# Side-chain replacements in a minibinder against a Streptococcus protein

The target was a Streptococcus protein, or possibly one domain of it, annotated as having a role in replication. Its site combined aromatic and aliphatic side chains with charged groups, spread across loops, strands and helices.

Target sequence: MKVLYKGKTAQVWKISQTEPYPDWVTSAFAKRQLLWKDNKKLQVMVPSLFPHWARNDHYWGYGIYAIAYIGDIIDLTNERIISPNKFKKDYSVIDGD

Starting minibinder, 76 residues: SEALRARLIEIIDEAIRMLRQLPPDETTRMLIAMFRDLRAKVPEFSPDELEELIDEAQNLKYLVFRELEAYIAANQ

Predicted starting complex, target first:
């Protein structure tokens, strides 16, 4: 699906166990930057998804990560993990129609 | 922008309060440290920076809330 945030295209992935995944997601799993903790929880260690105020090497060296859940959305373009409600509120889904 | 600073501090303090209710593992401790680092810098940010930081902090607080919600449900 095609997605816009503030009028610009965004690469998003709705966290799910249903393939096919976007190429960057498949790559992130292969690099162990995404790891399933169980059937609902995803451990996220993708550096660009950390809050901008916390992007120094010290946090990377301490094993910092985020936990997200199925249904949450990773927005790779805008570098954040967001709730389904925020996605519905702030993003526009443009079907290929 | 004192209102924006106060709002950001409120979000940070709420997130830390939630994190302190979780088991004190390495991830929880590092998340608290990240929010404390942000809190210390709040006086230095411009209004435009504050609006963006409020949005980022709310997104991270949401993830903390989900984790806390799951923890509480598991320990009823």

All structures and outcomes were computed, and none was measured in a laboratory. Each trial altered the running best, initially the starting design, for which the model found no reliable binding position. Residues belong to the binder unless identified as the target's.

## Trial 1

The p.Asp37Gly/p.Asn59Asp variant underperformed the starting design in silico. Neither could be placed reliably on the target, so contacts offered no explanation, although glycine may have loosened helix 2.

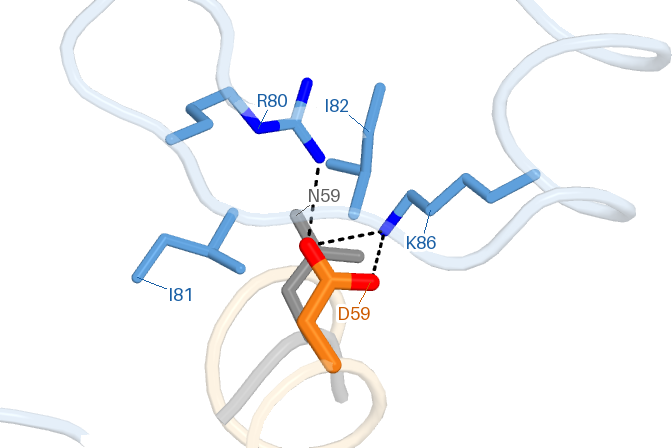
The p.Asn59Asp replacement, with the old side chain gray, the new one orange, and target Arg80, Ile81, Ile82 and Lys86 blue. Each close-up shows one of several predicted models, with close polar atoms joined by dashes; the description keeps to bonds found in a majority of the models.

## Trial 2

With p.Met30Ile/p.Asn59Gln, predicted binding was weaker. Helix 2 received a branched side chain and helix 3 a longer amide, but the complex remained too uncertain to interpret.

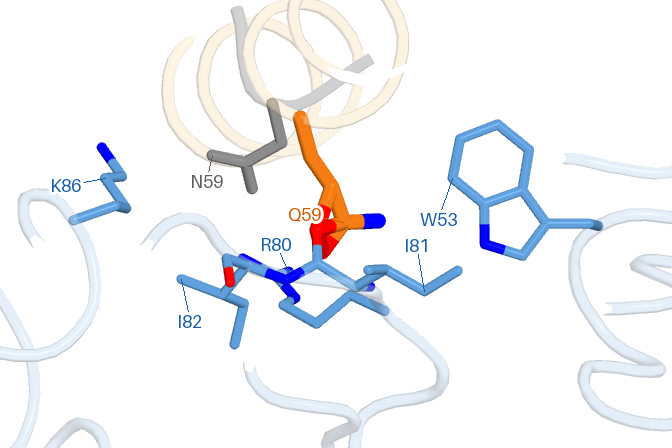
The p.Asn59Gln replacement with target Trp53, Arg80 and Lys86.

## Trial 3

The p.Leu38Trp/p.Glu56Asn/p.Ala57Ile variant was less likely to bind, by the model. It added hydrophobic bulk to helices 2 and 3 and removed a negative charge, again without yielding trustworthy contacts.

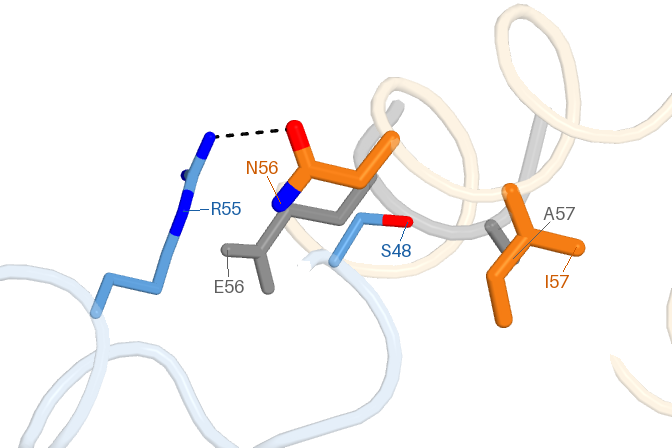
The p.Glu56Asn/p.Ala57Ile replacements with target Ser48 and Arg55, the old binder overlaid on the new pose.

## Trial 4

The p.Met30Ala/p.Ala70Asp variant far outperformed the start in silico and became the running best. A well-defined complex emerged: Ala30 in helix 2 rested against target Tyr59 and Trp60, while Asp70 in helix 3 formed salt bridges with target Lys40 and Lys41 and lay against target Tyr69. The small alanine may have allowed a closer approach, and the carboxylate complemented the lysines, but neither replacement was tested alone.

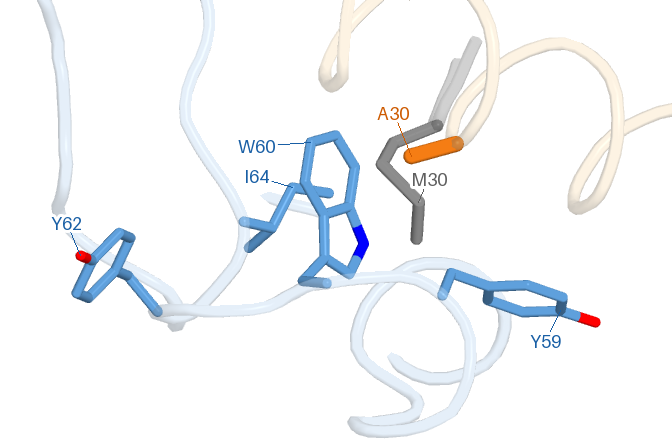
The p.Met30Ala replacement with target Tyr59 and Trp60.

## Trial 5

For p.Thr27Asn/p.Leu60Gln, predicted binding was much weaker. Thr27 had touched target Trp60 and hydrogen-bonded to target Tyr65; Asn27 bonded to the backbone of target Ile64 and Tyr65. Leu60 had covered target Phe50, Pro51 and Trp53, whereas Gln60 met target Trp60. The binder shifted, and Ala30 and Leu31 lost their aromatic partners, suggesting that the new hydrogen bonds did not repay the disrupted packing.

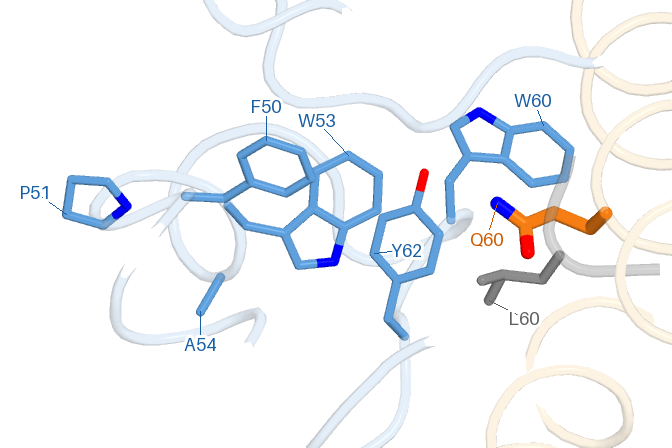
The p.Leu60Gln replacement with target Phe50, Pro51, Trp53 and Trp60.

## Trial 6

The p.Thr27Ser/p.Leu38Tyr/p.Asp70Glu replacements were expected to reduce affinity sharply. The binder no longer had a dependable position. Tyrosine may have crowded target Trp53, where Leu38 had rested, and glutamate kept the charge of Asp70 but changed its reach toward the target lysines.

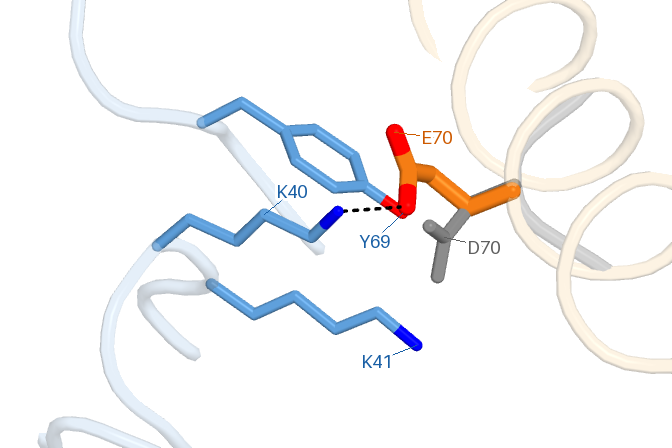
The p.Asp70Glu replacement with target Lys40, Lys41 and Tyr69.

## Trial 7

The p.Ala33Val/p.Glu56Ile/p.Arg66Lys variant greatly underperformed in silico, and its placement was uncertain. Isoleucine could not reproduce the hydrogen bond from Glu56 to target Trp53. Valine added bulk where Ala33 had met target Tyr59, and lysine shortened the side chain that had paired with target Asp72. Any of these could have contributed.

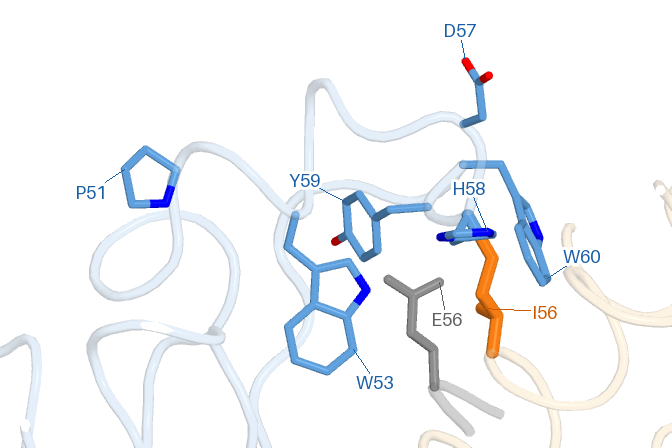
The p.Glu56Ile replacement with target Pro51 and Trp53.

## Trial 8

With p.Met34Leu/p.Arg66Tyr/p.Glu67Leu, the design was far less likely to bind, by the model. No credible complex remained. Met34 had nestled among target Trp53, Ala54, Tyr59 and Trp60, where branched leucine may have fitted less well. Tyrosine lacked the charge for Arg66's salt bridge to target Asp72, whereas Glu67 had only grazed the surface.

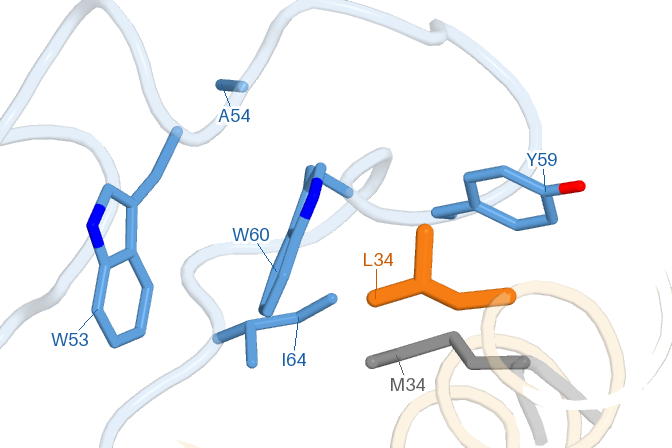
The p.Met34Leu replacement with target Trp53, Ala54, Tyr59 and Trp60.

## Trial 9

The p.Ala30Gln/p.Met34Ala/p.Asp37Phe replacements made predicted binding much weaker and left the interface unresolved. All three original residues had contacted target Tyr59, Asp37 with a hydrogen bond. Enlarging positions 30 and 37 while truncating 34 probably spoiled the shape of this helical face.

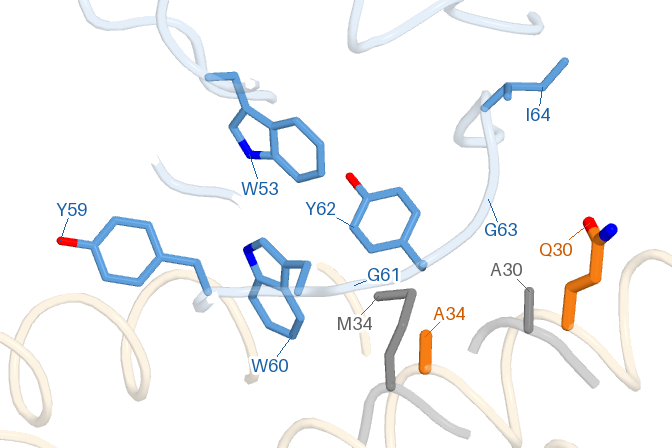
The p.Ala30Gln/p.Met34Ala replacements with target Trp53, Tyr59 and Trp60.

## Trial 10

The p.Leu38Arg/p.Glu67Pro pair was expected to reduce affinity greatly, and the model could not settle on an orientation. Arginine put a charge where Leu38 had touched target Trp53. Proline, which lacks a backbone amide hydrogen, may have distorted helix 3 near Arg66 and Asp70.

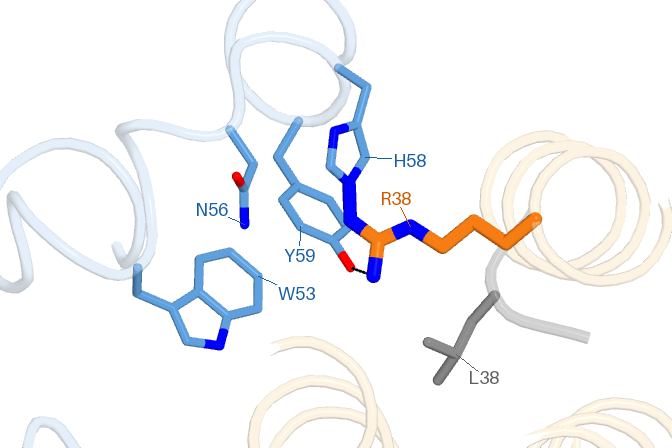
The p.Leu38Arg replacement with target Trp53 and Tyr59.

## Trial 11

In silico, p.Leu63Met/p.Ala70Asp's counterpart was not retained as such: the replacements were p.Leu63Met/p.Asp70Tyr, and they underperformed by a wide margin. The binder's position became doubtful. Removing the carboxylate that had paired with target Lys40 and Lys41 was a plausible cause, although methionine may also have disturbed Leu63's packing against target Ile81.

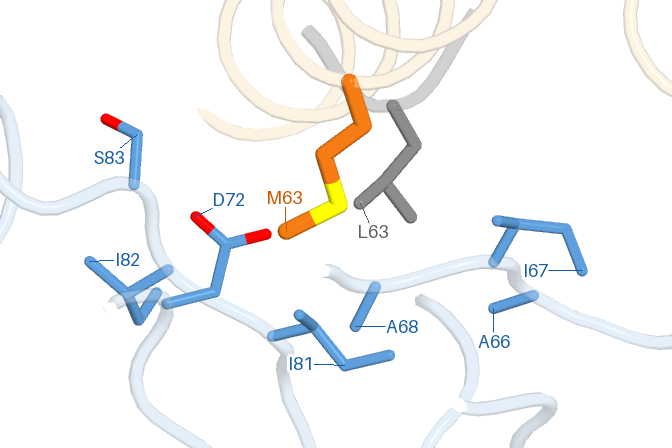
The p.Leu63Met replacement with target Ala68 and Ile81.

## Trial 12

With p.Thr27Asn/p.Leu31Lys, predicted binding was essentially unchanged, and the pair was not kept. Thr27 and Leu31 had both touched target Trp60. Now Asn27 hydrogen-bonded to the backbone of target Tyr65, and Lys31 brushed target Tyr65 and Ala66. Ala30 exchanged target Trp60 for target Ile64, so gains and losses apparently balanced.

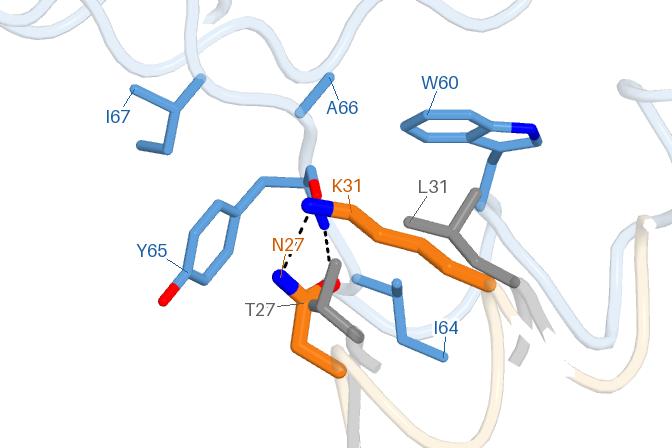
The p.Thr27Asn/p.Leu31Lys replacements with target Trp60, Ile64 and Tyr65.

## Trial 13

The p.Met34Phe/p.Leu38Phe variant was much less likely to bind, by the model, and gave no interpretable interface. Met34 and Leu38, a helical turn apart, had both leaned on target Trp53. Two rigid rings preserved hydrophobicity but may have been too bulky together.

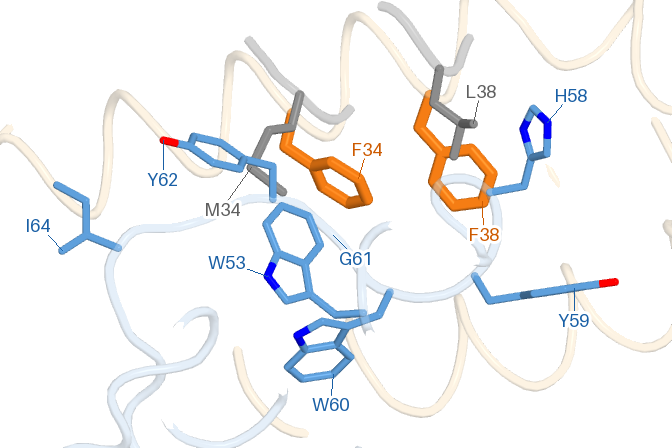
The p.Met34Phe/p.Leu38Phe replacements with target Trp53, Tyr59 and Trp60.

## Trial 14

For p.Met34Leu/p.Ala57Ile, predicted binding was far weaker, with no reliable arrangement of the partners. Ala57 had only skimmed target Trp53, which Met34 also contacted. This second setback involving Leu34 hinted that methionine's flexibility mattered, but other replacements accompanied it both times.

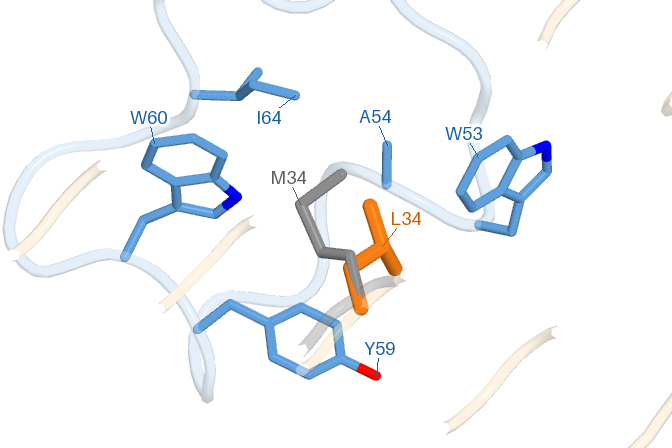
The p.Met34Leu replacement with target Trp53 and Trp60, the variant overlaid on the earlier design's pose.

## Trial 15

The p.Thr27Asn/p.Leu31Lys/p.Leu60Gln variant outperformed the running best in silico and took its place. Positions 27 and 31 gave up packing against target Trp60, and both hydrogen-bonded to the backbone of target Tyr65. Gln60 retained leucine's contacts with target Pro51 and Trp53, though not target Phe50. Met34 left target Tyr59 but gained target Pro51 and a backbone hydrogen bond to target Trp53.

This variant differed from trial 5 only by Lys31, and from trial 12 only by Gln60. The two therefore seemed to depend on each other, perhaps because lysine held the binder where glutamine could fit.

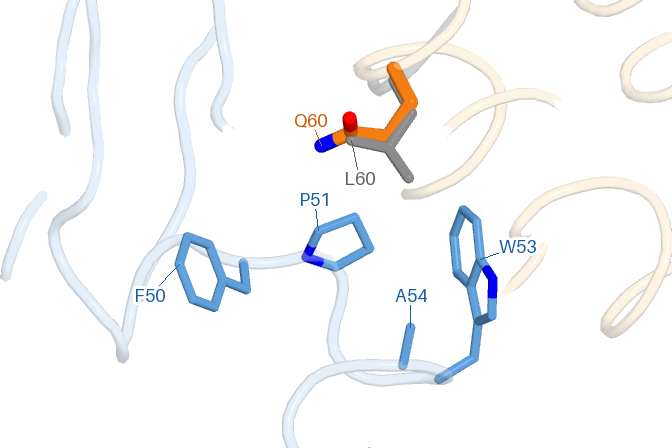
The p.Leu60Gln replacement with target Phe50, Pro51 and Trp53.

## Trial 16

The p.Met34Trp/p.Asp37Leu/p.Glu56Val replacements were expected to reduce affinity. Trp34 reached target Gly61 and Tyr62 but lacked methionine's contacts with target Pro51, Trp53 and Trp60. Val56 lost glutamate's hydrogen bonds to target His52. These losses apparently outweighed any relief from removing Asp37's negative charge beside target Asp57.

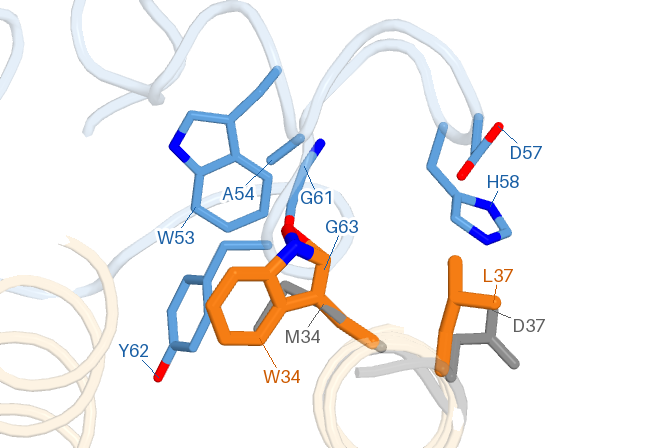
The p.Met34Trp/p.Asp37Leu replacements with target Trp53, Asp57 and Tyr62.

## Trial 17

The p.Lys31Leu/p.Gln58Glu/p.Leu63His variant strongly underperformed in silico. Leu31 touched target Tyr62 but could not supply lysine's hydrogen bond, and the binder shifted, as it had when Leu31 accompanied Gln60 in trial 5. His63 bonded to the backbone of target Ile81 but lost leucine's packing against target Ala68. Position 58 made no lasting contact in either form.

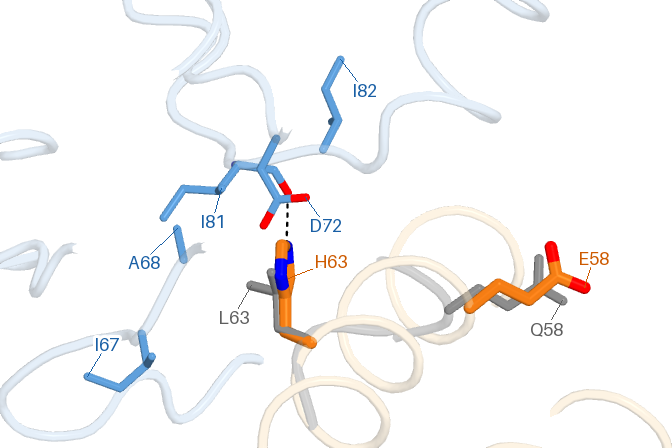
The p.Gln58Glu/p.Leu63His replacements with target Ala68 and Ile81.

## Trial 18

With p.Ala57Leu/p.Asn59Asp/p.Leu63Gln, predicted binding was much weaker. Leu57 engaged target Trp53 more fully, Asp59 hydrogen-bonded to target Ser83, and Gln63 bonded to the backbone of target Ile81. However, Leu63's nonpolar packing disappeared, and Asp55 lost its salt bridge to target Arg80 while approaching the like-charged target Asp90. The new contacts apparently could not compensate.

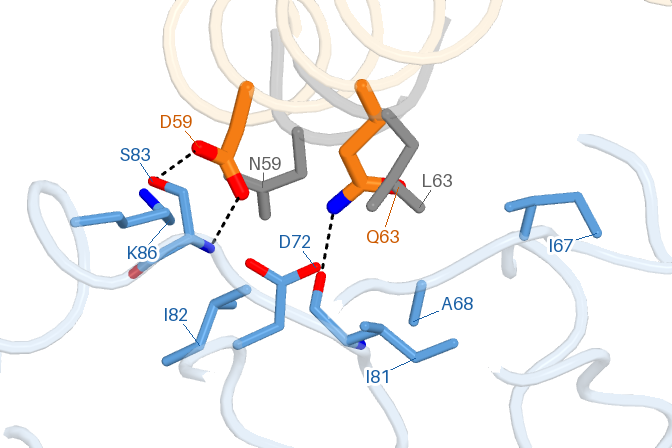
The p.Asn59Asp/p.Leu63Gln replacements with target Ile81, Ser83 and Lys86.

## The final design and the target's preferences

The best design came from trial 15. It carried p.Thr27Asn/p.Met30Ala/p.Leu31Lys/p.Leu60Gln/p.Ala70Asp, far outperformed the start in silico, and had a confidently predicted interface.

Final sequence: SEALRARLIEIIDEAIRMLRQLPPDENTRAKIAMFRDLRAKVPEFSPDELEELIDEAQNQKYLVFRELEDYIAANQ

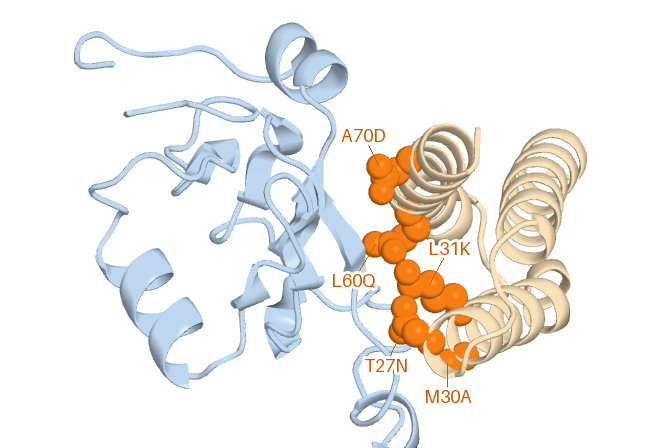
The final complex, with the target pale blue, the binder pale orange, and side chains differing from the start as orange spheres.

On helix 2, the predictions favored a small residue at 30 against target Ile64, with flexible Met34 and nonpolar Phe35 and Leu38 around target Trp53. The hydrogen-bond donors Asn27 and Lys31 suited the backbone of target Tyr65, but brought a gain only alongside Gln60.

On helix 3, they favored Glu56 hydrogen-bonding to target His52, Gln60 against target Pro51 and Trp53, and aliphatic Leu63 against target Ala68 and Ile81. Complementary charges completed the interface: Asp55 with target Arg80 and Lys86, Arg66 with target Asp72, and Asp70 with target Lys40 and Lys41.

The predictions disfavored combinations that replaced Met34 or Leu63, put aromatic or charged residues at 38, or altered Glu56, Arg66 or Asp70. Because replacements came in groups, these preferences are best applied together, preserving the packing around target Trp53 and the charge pairs along helix 3.